Antibody variants against Methanothrix elongation factor 1-beta

The target was elongation factor 1-beta from Methanothrix, or possibly one domain of it: MGDAAVRMKVMPESTDVDLEKLAEDIRKAVPSFARMHAIEQKPIAFGLKALIVVTIMDDKGGRSPDEIEEAVRKLPGVESVEVEEVGLI

The starting antibody Fv, numbered sequentially along each chain, was: VH: QVQLVQSGAEVKKPGASVKVSCKASGYTSTINYNNWVRQATGQGLEWMGGMNLNTGSTGYAQKFQGRVTMTTNTAISTAYMELSSLRSEDTAVYYCVRRQFPLLPLSSGKYTEPWGQGTLVTVSS VL: QSVLTQPPSASGTPGQRVTISCSGSSSKPRSYSLSWYQQLPGTAPKLLIYSANNRPSGVPDRFSGSKSGTSASLAIGGLQSEDEADYYCAASFYSGGYQRVFGGGTRLTVL

Here is the predicted structure of the unmutated complex.
């Protein structure tokens, strides 16, 4: 049974977004077929920070990284989500 | 620094199988995922699949599903790729590649992707 | 589907900037993990760019990558004679599981 890691960059709508709250919302939004590995804040520019999110899913479970991306994209305070890397682990 | 050394060139007949080995030396990587990529003479690169050397789990390219088997002997840091039912179009150089997925924290380590020297497999009547 | 198209050749003179394109289809599935590789004659490929625009340690900063929509580019500034090589893009996608494809390659000639 293979696992896949999915690394996403989540951009908040503005510097006013509470990143700790958004991180908690992300943890709750991760679909049940995946599991949270880690979230870190990454400075972008002028006080704006992104959340870098890594989740793990079953590669052969019939699901897709797109489903994780879409679940996170729907959260309040999210400007964009980009899946940067997907890889078998 | 990880170095990958592959087994020597092979000549096979159609219908046979080949098993190529890939031995890692140097320090232990943090993510132990081994890939295989091939290149026919004068052609481009083609991903065949990969294996997590710690868990034994595999993912194969759709084109090779059913013909490729990837295995490991972790005690000697060696990965193997076996391709069965060989055809002339399987003549290629076969590369092993160690890929480190950028887990967090990414910036705490150097990202590297060592490649083996390649193994020529020739399939001829 | 999941095809990465590169020009078969590119050329430039020393000191110039050369760009190599990598185009995917405009449709699904989405692609991830965009990478660029350099293959010098008679050698194994070497990773130049990962995650669309990141350089591994040891790759000169005159190599850079970008991605917009289904298109990606490798730029090589300050072209040098040792840059004469084949260049491949690669990306990952999901189709019943994880898959990876390489572009057809671009042969760069330094004139």
């Amino acid at each position: 049974m293979g696992d896949a890691a999915v690394r996403m960059k989540v951009m908040p709508e503005s510097t006013d977004v509470d990143l700790e709250k958004l991180a908690e919302d992300i943890r709750k939004a991760v679909p049940s077929f995946a599991r949270m590995h880690a979230i870190e804040q990454k400075p972008i520019a002028f006080g704006l920070k992104a959340l870098i999110v890594v989740t793990i899913m079953d590669d052969k479970g019939g699901r897709s990284p797109d489903e994780i991306e879409e679940a996170v994209r729907k959260l309040p305070g999210v400007e964009s989500v980009e899946v940067e890397e997907v890889g078998l682990i | 620094q990880v170095q990958l050394v592959q087994s020597g060139a092979e000549v096979k007949k159609p219908g046979a199988s080949v098993k190529v080995s890939c031995k890692a030396s140097g320090y232990t990587s943090t993510i132990n995922y081994n890939n295989w990529v091939r290149q026919a003479t004068g052609q481009g690169l083609e991903w065949m699949g990969g294996m997590n050397l710690n868990t034994g789990s595999t993912g194969y390219a759709q084109k090779f599903q059913g013909r490729v088997t990837m295995t490991t002997n972790t005690a000697i840091s060696t990965a193997y790729m076996e391709l069965s039912s060989l055809r002339s179009e399987d003549t290629a150089v076969y590369y092993c590649v160690r890929r480190q997925f950028p887990l967090l924290p990414l910036s705490s380590g150097k990202y590297t992707e060592p490649w083996g020297q390649g193994t020529l497999v020739t399939v001829s009547s | 589907q999941s095809v990465l198209t590169q020009p078969p050749s590119a050329s430039g003179t020393p000191g110039q900037r050369v760009t190599i394109s990598c185009s995917g289809s405009s449709s699904k599935p989405r692609s991830y993990s965009l990478s660029w590789y350099q293959q010098l004659p008679g050698t194994a490929p070497k990773l130049l760019i990962y995650s669309a625009n990141n350089r591994p340690s040891g790759v000169p900063d005159r190599f850079s990558g970008s991605k917009s929509g289904t298109s990606a580019s490798l730029a090589i500034g300050g072209l040098q004679s040792e840059d004469e090589a084949d260049y491949y893009c690669a990306a990952s996608f999901y189709s019943g599981g994880y898959q990876r494809v390489f572009g057809g390659g671009t042969r760069l000639t330094v004139l």

All structures and binding effects below were computed, not measured.

After the light-chain replacements R30W/S92V in round 1, the binder was predicted to bind about as before. Arg30 had lain against target Asp66 and formed a salt bridge with Glu69, whereas Trp30 found no stable partner. Val92, like the serine, only grazed target Val86. The salt bridge may have been worth little because it held the arginine near the like charge of target Arg73. The starting design remained the baseline.

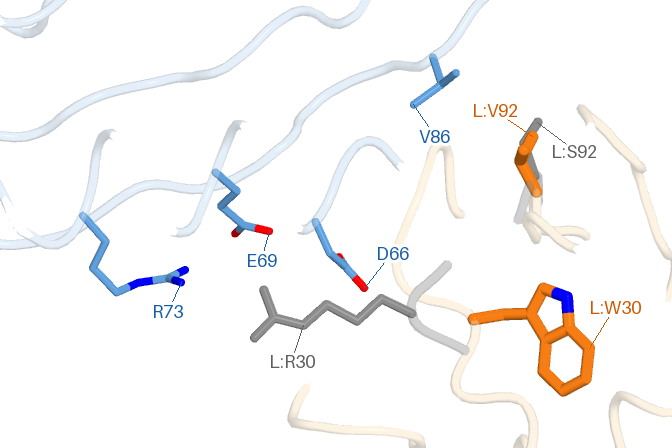
Light-chain R30W/S92V near target Asp66, Glu69, Arg73 and Val86, with old side chains in gray, new ones in orange and target residues in blue. In every panel, a dashed line is a polar contact in that particular model; some don't hold up in repeat predictions, and the text doesn't count them.

Round 2 tested heavy-chain G59Y with light-chain S33P, and the computed verdict was an impaired binder. Tyr59 reached much further than glycine, hydrogen-bonding to target Asp59 and resting on Lys60 and Leu88. Pro33, however, lost all of the serine's hydrogen bonds, to target Glu85 and the backbone of Glu84 and Val86. Proline has neither a hydroxyl nor a backbone NH, a loss that plausibly outweighed the tyrosine's gains. Both were discarded.

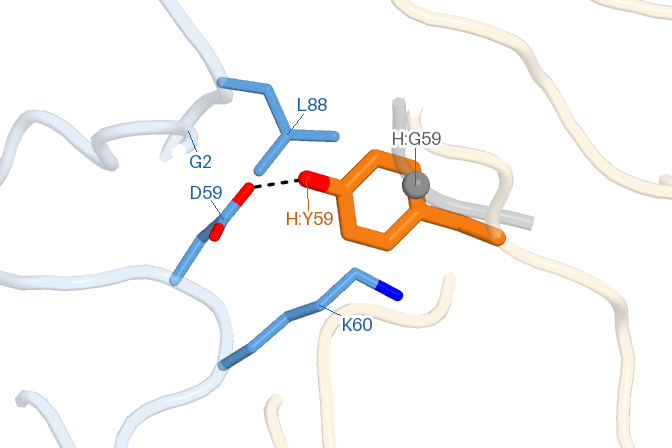
Heavy-chain G59Y beside target Gly2, Asp59, Lys60 and Leu88.

With light-chain S92R/Y94W in round 3, predicted affinity was essentially unchanged. Arg92 added a salt bridge to target Glu85 and a hydrogen bond to the Val86 backbone. Trp94 kept the tyrosine's contacts with target Met57, Pro65 and Val86 and also reached Ala4. Meanwhile, heavy-chain Phe101 came away from target Ala5, Val86 and Gly87, perhaps cancelling these gains. The baseline stood.

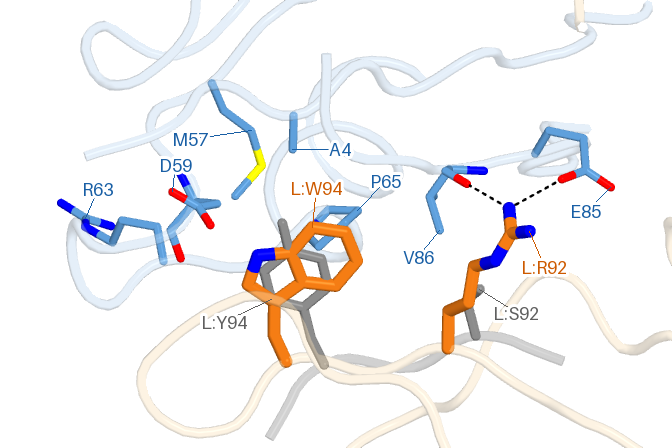
Light-chain S92R/Y94W among target Ala4, Met57, Asp59, Pro65, Glu85 and Val86.

After heavy-chain G59F and light-chain S33I in round 4, the binder was expected to bind far more loosely. Phe59 settled against target Leu88, but Ile33 retained none of the serine's contacts with target residues 84 to 86. A bulky, nonpolar side chain probably fitted poorly where a small hydroxyl had met the edge of a strand. Neither was kept.

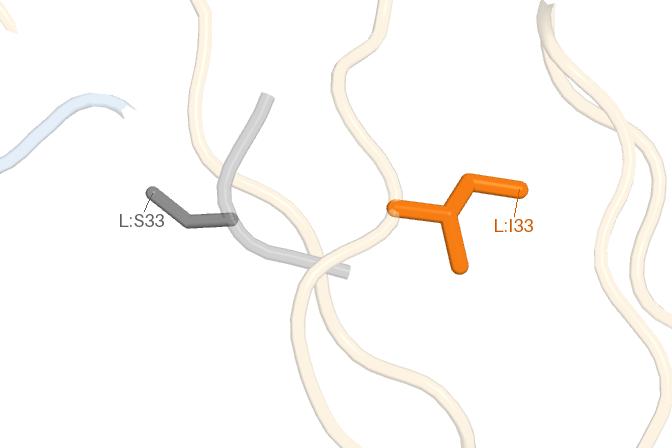
Light-chain S33I, with the old binder laid onto the new pose and no target residue near enough to draw.

Round 5 produced the light-chain S33V/Y94R variant, which was modelled as a severely impaired binder and dropped. Arg94 formed a salt bridge with target Asp59 and still touched Pro65, but left Met57 and Val86. Val33 had no lasting contact with the target. Either change could have contributed, though losing the serine's hydrogen bonds had again coincided with a setback.

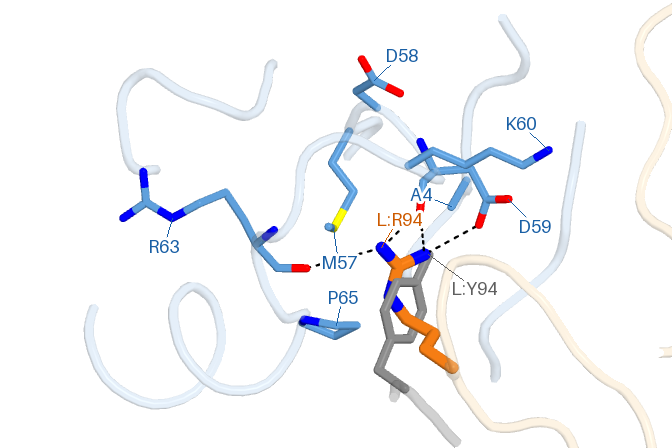
Light-chain Y94R near target Met57, Asp59, Arg63 and Pro65.

Following heavy-chain N52S/S57H in round 6, predicted affinity was higher. In this second heavy-chain loop, Ser52 preserved the asparagine's hydrogen bond to the backbone of target Ile89. Ser57 had scarcely reached the target, whereas His57 hydrogen-bonded to its Asp3 and Asp59 and lay against Lys60 and Leu88. A ring able to donate hydrogen bonds seemed well suited to this acidic patch, although it was not tested alone. The variant became the baseline.

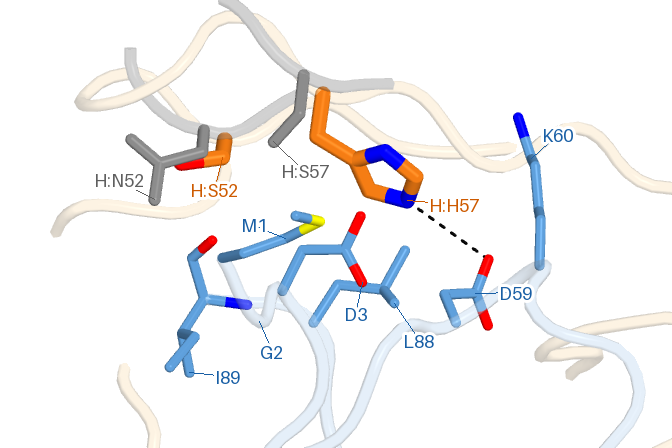
Heavy-chain N52S/S57H beside target Asp3, Asp59, Lys60, Leu88 and Ile89.

After heavy-chain T55L/L104F and light-chain Y32W in round 7, the binder was predicted to bind more loosely. Leu55 gained contact with target Ile89, but Phe104 gave up the leucine's contacts with target Ala38 and Glu40. Trp32 covered much the same surface as the tyrosine without its hydrogen bond to target Asp66. Heavy-chain His57 also lost its bond to target Asp59. The losses were too scattered to assign to one replacement, and none was kept.

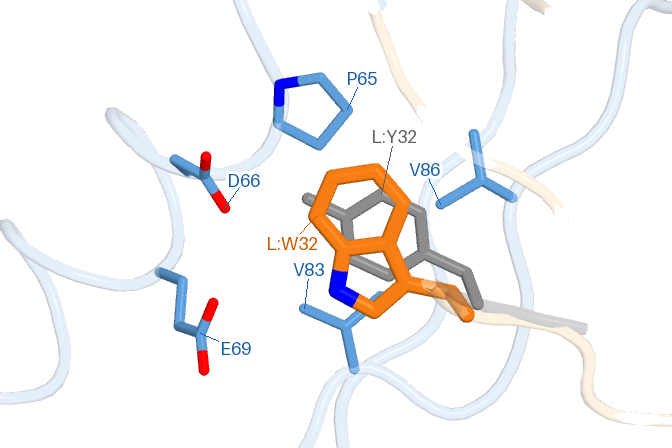
Light-chain Y32W against target Pro65, Asp66, Val83 and Val86.

In round 8, heavy-chain L106Y with light-chain Y98W gave an impaired binder by prediction. Leu106 had rested on target Glu40, which Tyr106 only brushed. Trp98 kept the tyrosine's contacts with target Asp59, Val86 and Leu88 and added a hydrogen bond to the Val86 backbone. Heavy-chain His57 and Phe101 lost contact with target Leu88 and Ile89, respectively, suggesting that the larger rings disturbed the surrounding fit. The baseline was retained.

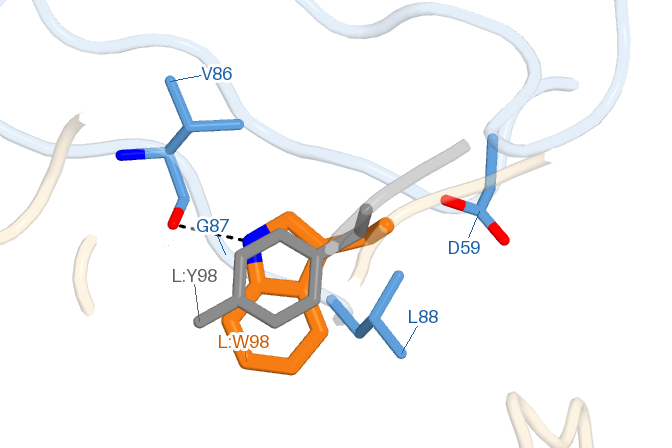
Light-chain Y98W beside target Asp59, Val86, Gly87 and Leu88.

With heavy-chain T58N and light-chain S33T/Y98L in round 9, computed affinity was lower. Asn58 and Leu98 kept their backbone hydrogen bonds to target Lys60 and Asp59, respectively, but Leu98 no longer reached target Leu88. Thr33 still bonded to the backbone of target Val86, yet lost the serine's bonds to Glu84 and Glu85. Even an added methyl group may have been awkward there. The variant was set aside.

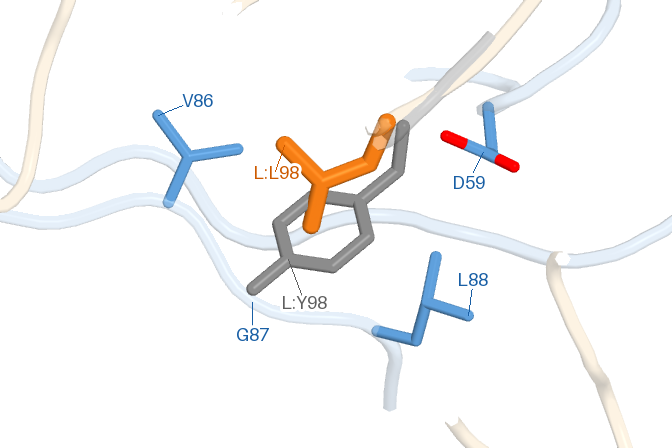
Light-chain Y98L near target Asp59, Val86, Gly87 and Leu88.

After light-chain Y94R/Y98M in round 10, the binder was expected to bind much as before, and the baseline stayed. Arg94 again traded contact with target Met57 and Val86 for a salt bridge to Asp59. Met98 kept the backbone bond to target Asp59 and the contact with Leu88, while losing Val86. Since arginine was tolerated here, S33V became the likelier cause of the decline in round 5.

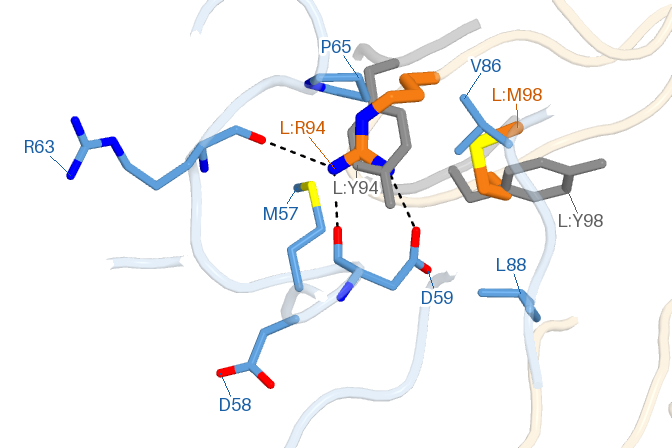
Light-chain Y94R/Y98M among target Met57, Asp59, Arg63, Pro65, Val86 and Leu88.

Round 11 paired heavy-chain F101I with light-chain Y94F, and the computed verdict was an improved binder. Phe94 lost the tyrosine's hydrogen bond to target Asp59 but sat against Ala4, Met57, Pro65 and Val86, a nonpolar patch that plausibly suited a plain ring. In the third heavy-chain loop, Ile101 kept only target Ile89 from the phenylalanine's broad footprint, while neighbouring Pro102 gained target Ala5. The contacts did not clearly explain the improvement. Both replacements entered the baseline.

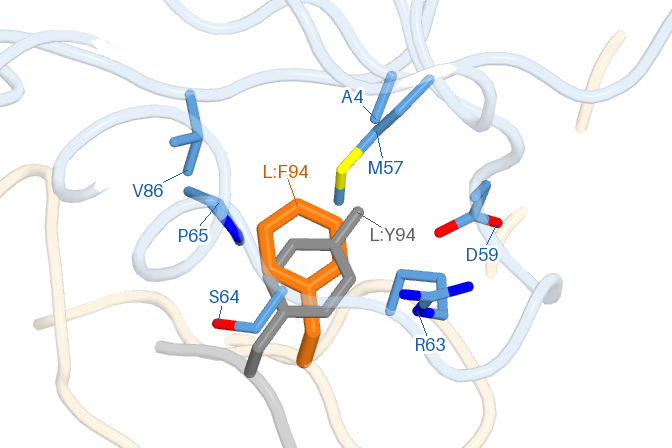
Light-chain Y94F against target Ala4, Met57, Asp59, Pro65 and Val86.

Following heavy-chain P105V and light-chain F94S in round 12, predicted affinity was lower. Val105 made closer contact with target Glu40 than the proline had and also reached Ile52. Ser94, however, touched only target Pro65, leaving Ala4, Met57 and Val86. Uncovering that patch with so short a side chain probably cost more than the valine added. Neither was carried forward.

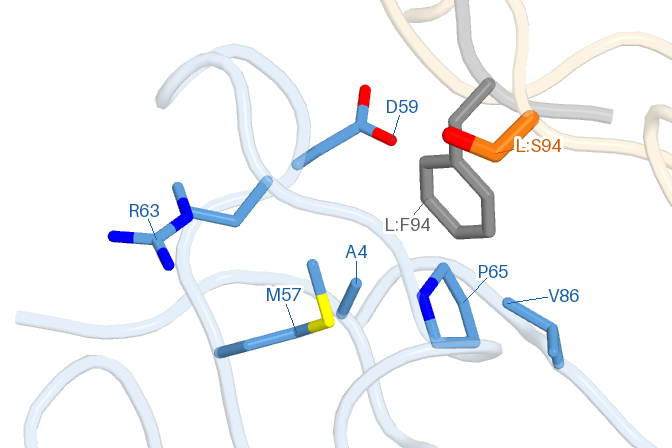
Light-chain F94S near target Ala4, Met57, Pro65 and Val86.

After heavy-chain I31V/T55S/P102R in round 13, the binder was predicted to bind more tightly. Val31 lay at the fringe of the interface, and Ser55 kept the threonine's hydrogen bond to the backbone of target Ile89. Where Pro102 had only packed against the target, Arg102 formed a salt bridge with its Glu85 and backbone hydrogen bonds with Arg7 and Glu85. Heavy-chain Tyr33 also gained a bond to the backbone of target Val86. These polar contacts plausibly outweighed the arginine's closeness to the like charge of target Arg7, though no replacement was isolated. All three joined the baseline.

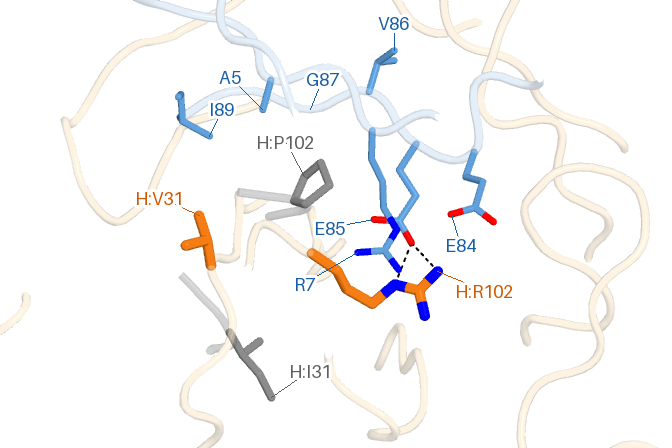
Heavy-chain I31V/P102R near target Ala5, Arg7, Glu85, Val86 and Ile89.

Round 14 combined heavy-chain S52D with light-chain F94M, giving what was modelled as a severely impaired binder. Asp52 lost the serine's contact with target Leu88 and put a negative charge beside nonpolar Ile89. Met94 touched target Asp59, Pro65 and Val86 but no longer Ala4 or Met57. Heavy-chain Tyr33 lost its recently gained hydrogen bond. Both an ill-placed charge and thinner packing could have contributed, and the baseline stood.

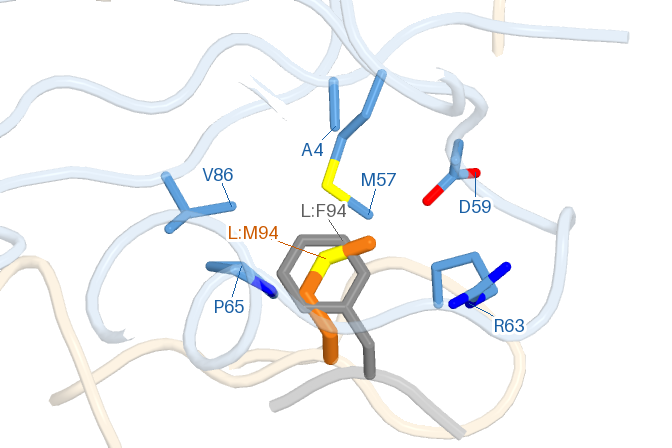
Light-chain F94M beside target Ala4, Met57, Asp59, Pro65 and Val86.

With light-chain S51G/G96Y/G97E in round 15, predicted affinity was far lower. Gly51 lost the serine's hydrogen bond to the backbone of target Glu84. Tyr96 and Glu97, like the glycines before them, only skimmed the target loop around Lys60, and heavy-chain Tyr33 again lost its bond to target Val86. The glycines may have permitted a necessary loop shape, or Glu97 may have been repelled by target Asp59, but the contacts did not settle this. The variant was discarded.

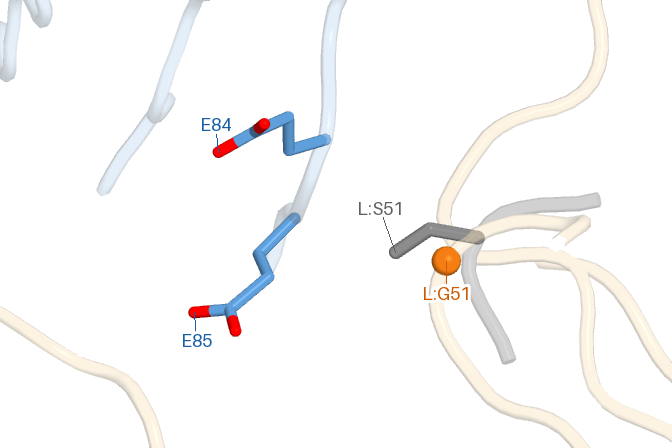
Light-chain S51G beside target Glu84 and Glu85.

The best design was that of round 13, carrying heavy-chain I31V/N52S/T55S/S57H/F101I/P102R and light-chain Y94F. It had a confidently modelled interface and was predicted to bind far better than the starting design.

Its sequence was: VH: QVQLVQSGAEVKKPGASVKVSCKASGYTSTVNYNNWVRQATGQGLEWMGGMSLNSGHTGYAQKFQGRVTMTTNTAISTAYMELSSLRSEDTAVYYCVRRQIRLLPLSSGKYTEPWGQGTLVTVSS VL: QSVLTQPPSASGTPGQRVTISCSGSSSKPRSYSLSWYQQLPGTAPKLLIYSANNRPSGVPDRFSGSKSGTSASLAIGGLQSEDEADYYCAASFFSGGYQRVFGGGTRLTVL

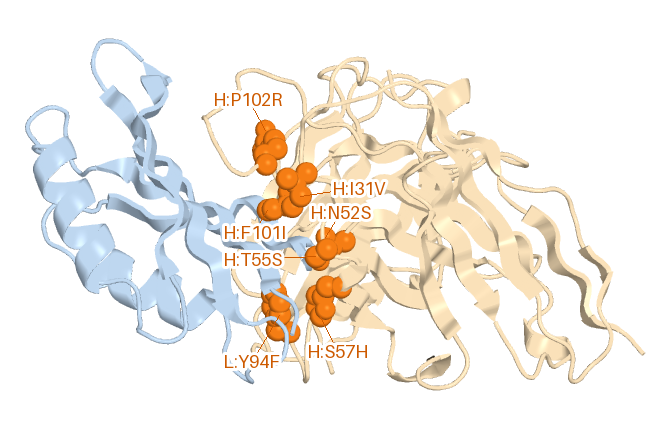
The whole final complex, with the target in pale blue, the binder in pale orange and side chains that differ from the start as orange spheres.

Overall, the predictions favored a binder that followed the target's C-terminal strand, from Val83 to Ile89, with hydrogen bonds to its backbone. Small hydroxyl side chains supplied these at light-chain 33 and 51 and heavy-chain 55, as did heavy-chain Tyr33. Beside the strand, the favored design placed arginine at heavy-chain 102 against target Glu85, histidine at heavy-chain 57 against target Asp59, and serine and isoleucine at heavy-chain 52 and 101. Phenylalanine at light-chain 94 covered target Ala4, Met57, Pro65 and Val86, although tryptophan and arginine had appeared tolerable in place of the original tyrosine. Light-chain Tyr32 and Tyr98 extended the cover over target Val83 and Leu88.

The clearest thing to avoid was replacing light-chain Ser33, since every variant that did so had lower predicted affinity. The predictions also disfavored variants with serine or methionine at light-chain 94, aspartate at heavy-chain 52, aromatic rings at heavy-chain 59, 104 or 106, or the combined loss of light-chain Ser51, Gly96 and Gly97. Because replacements were always made in groups, each of these preferences remained an inference.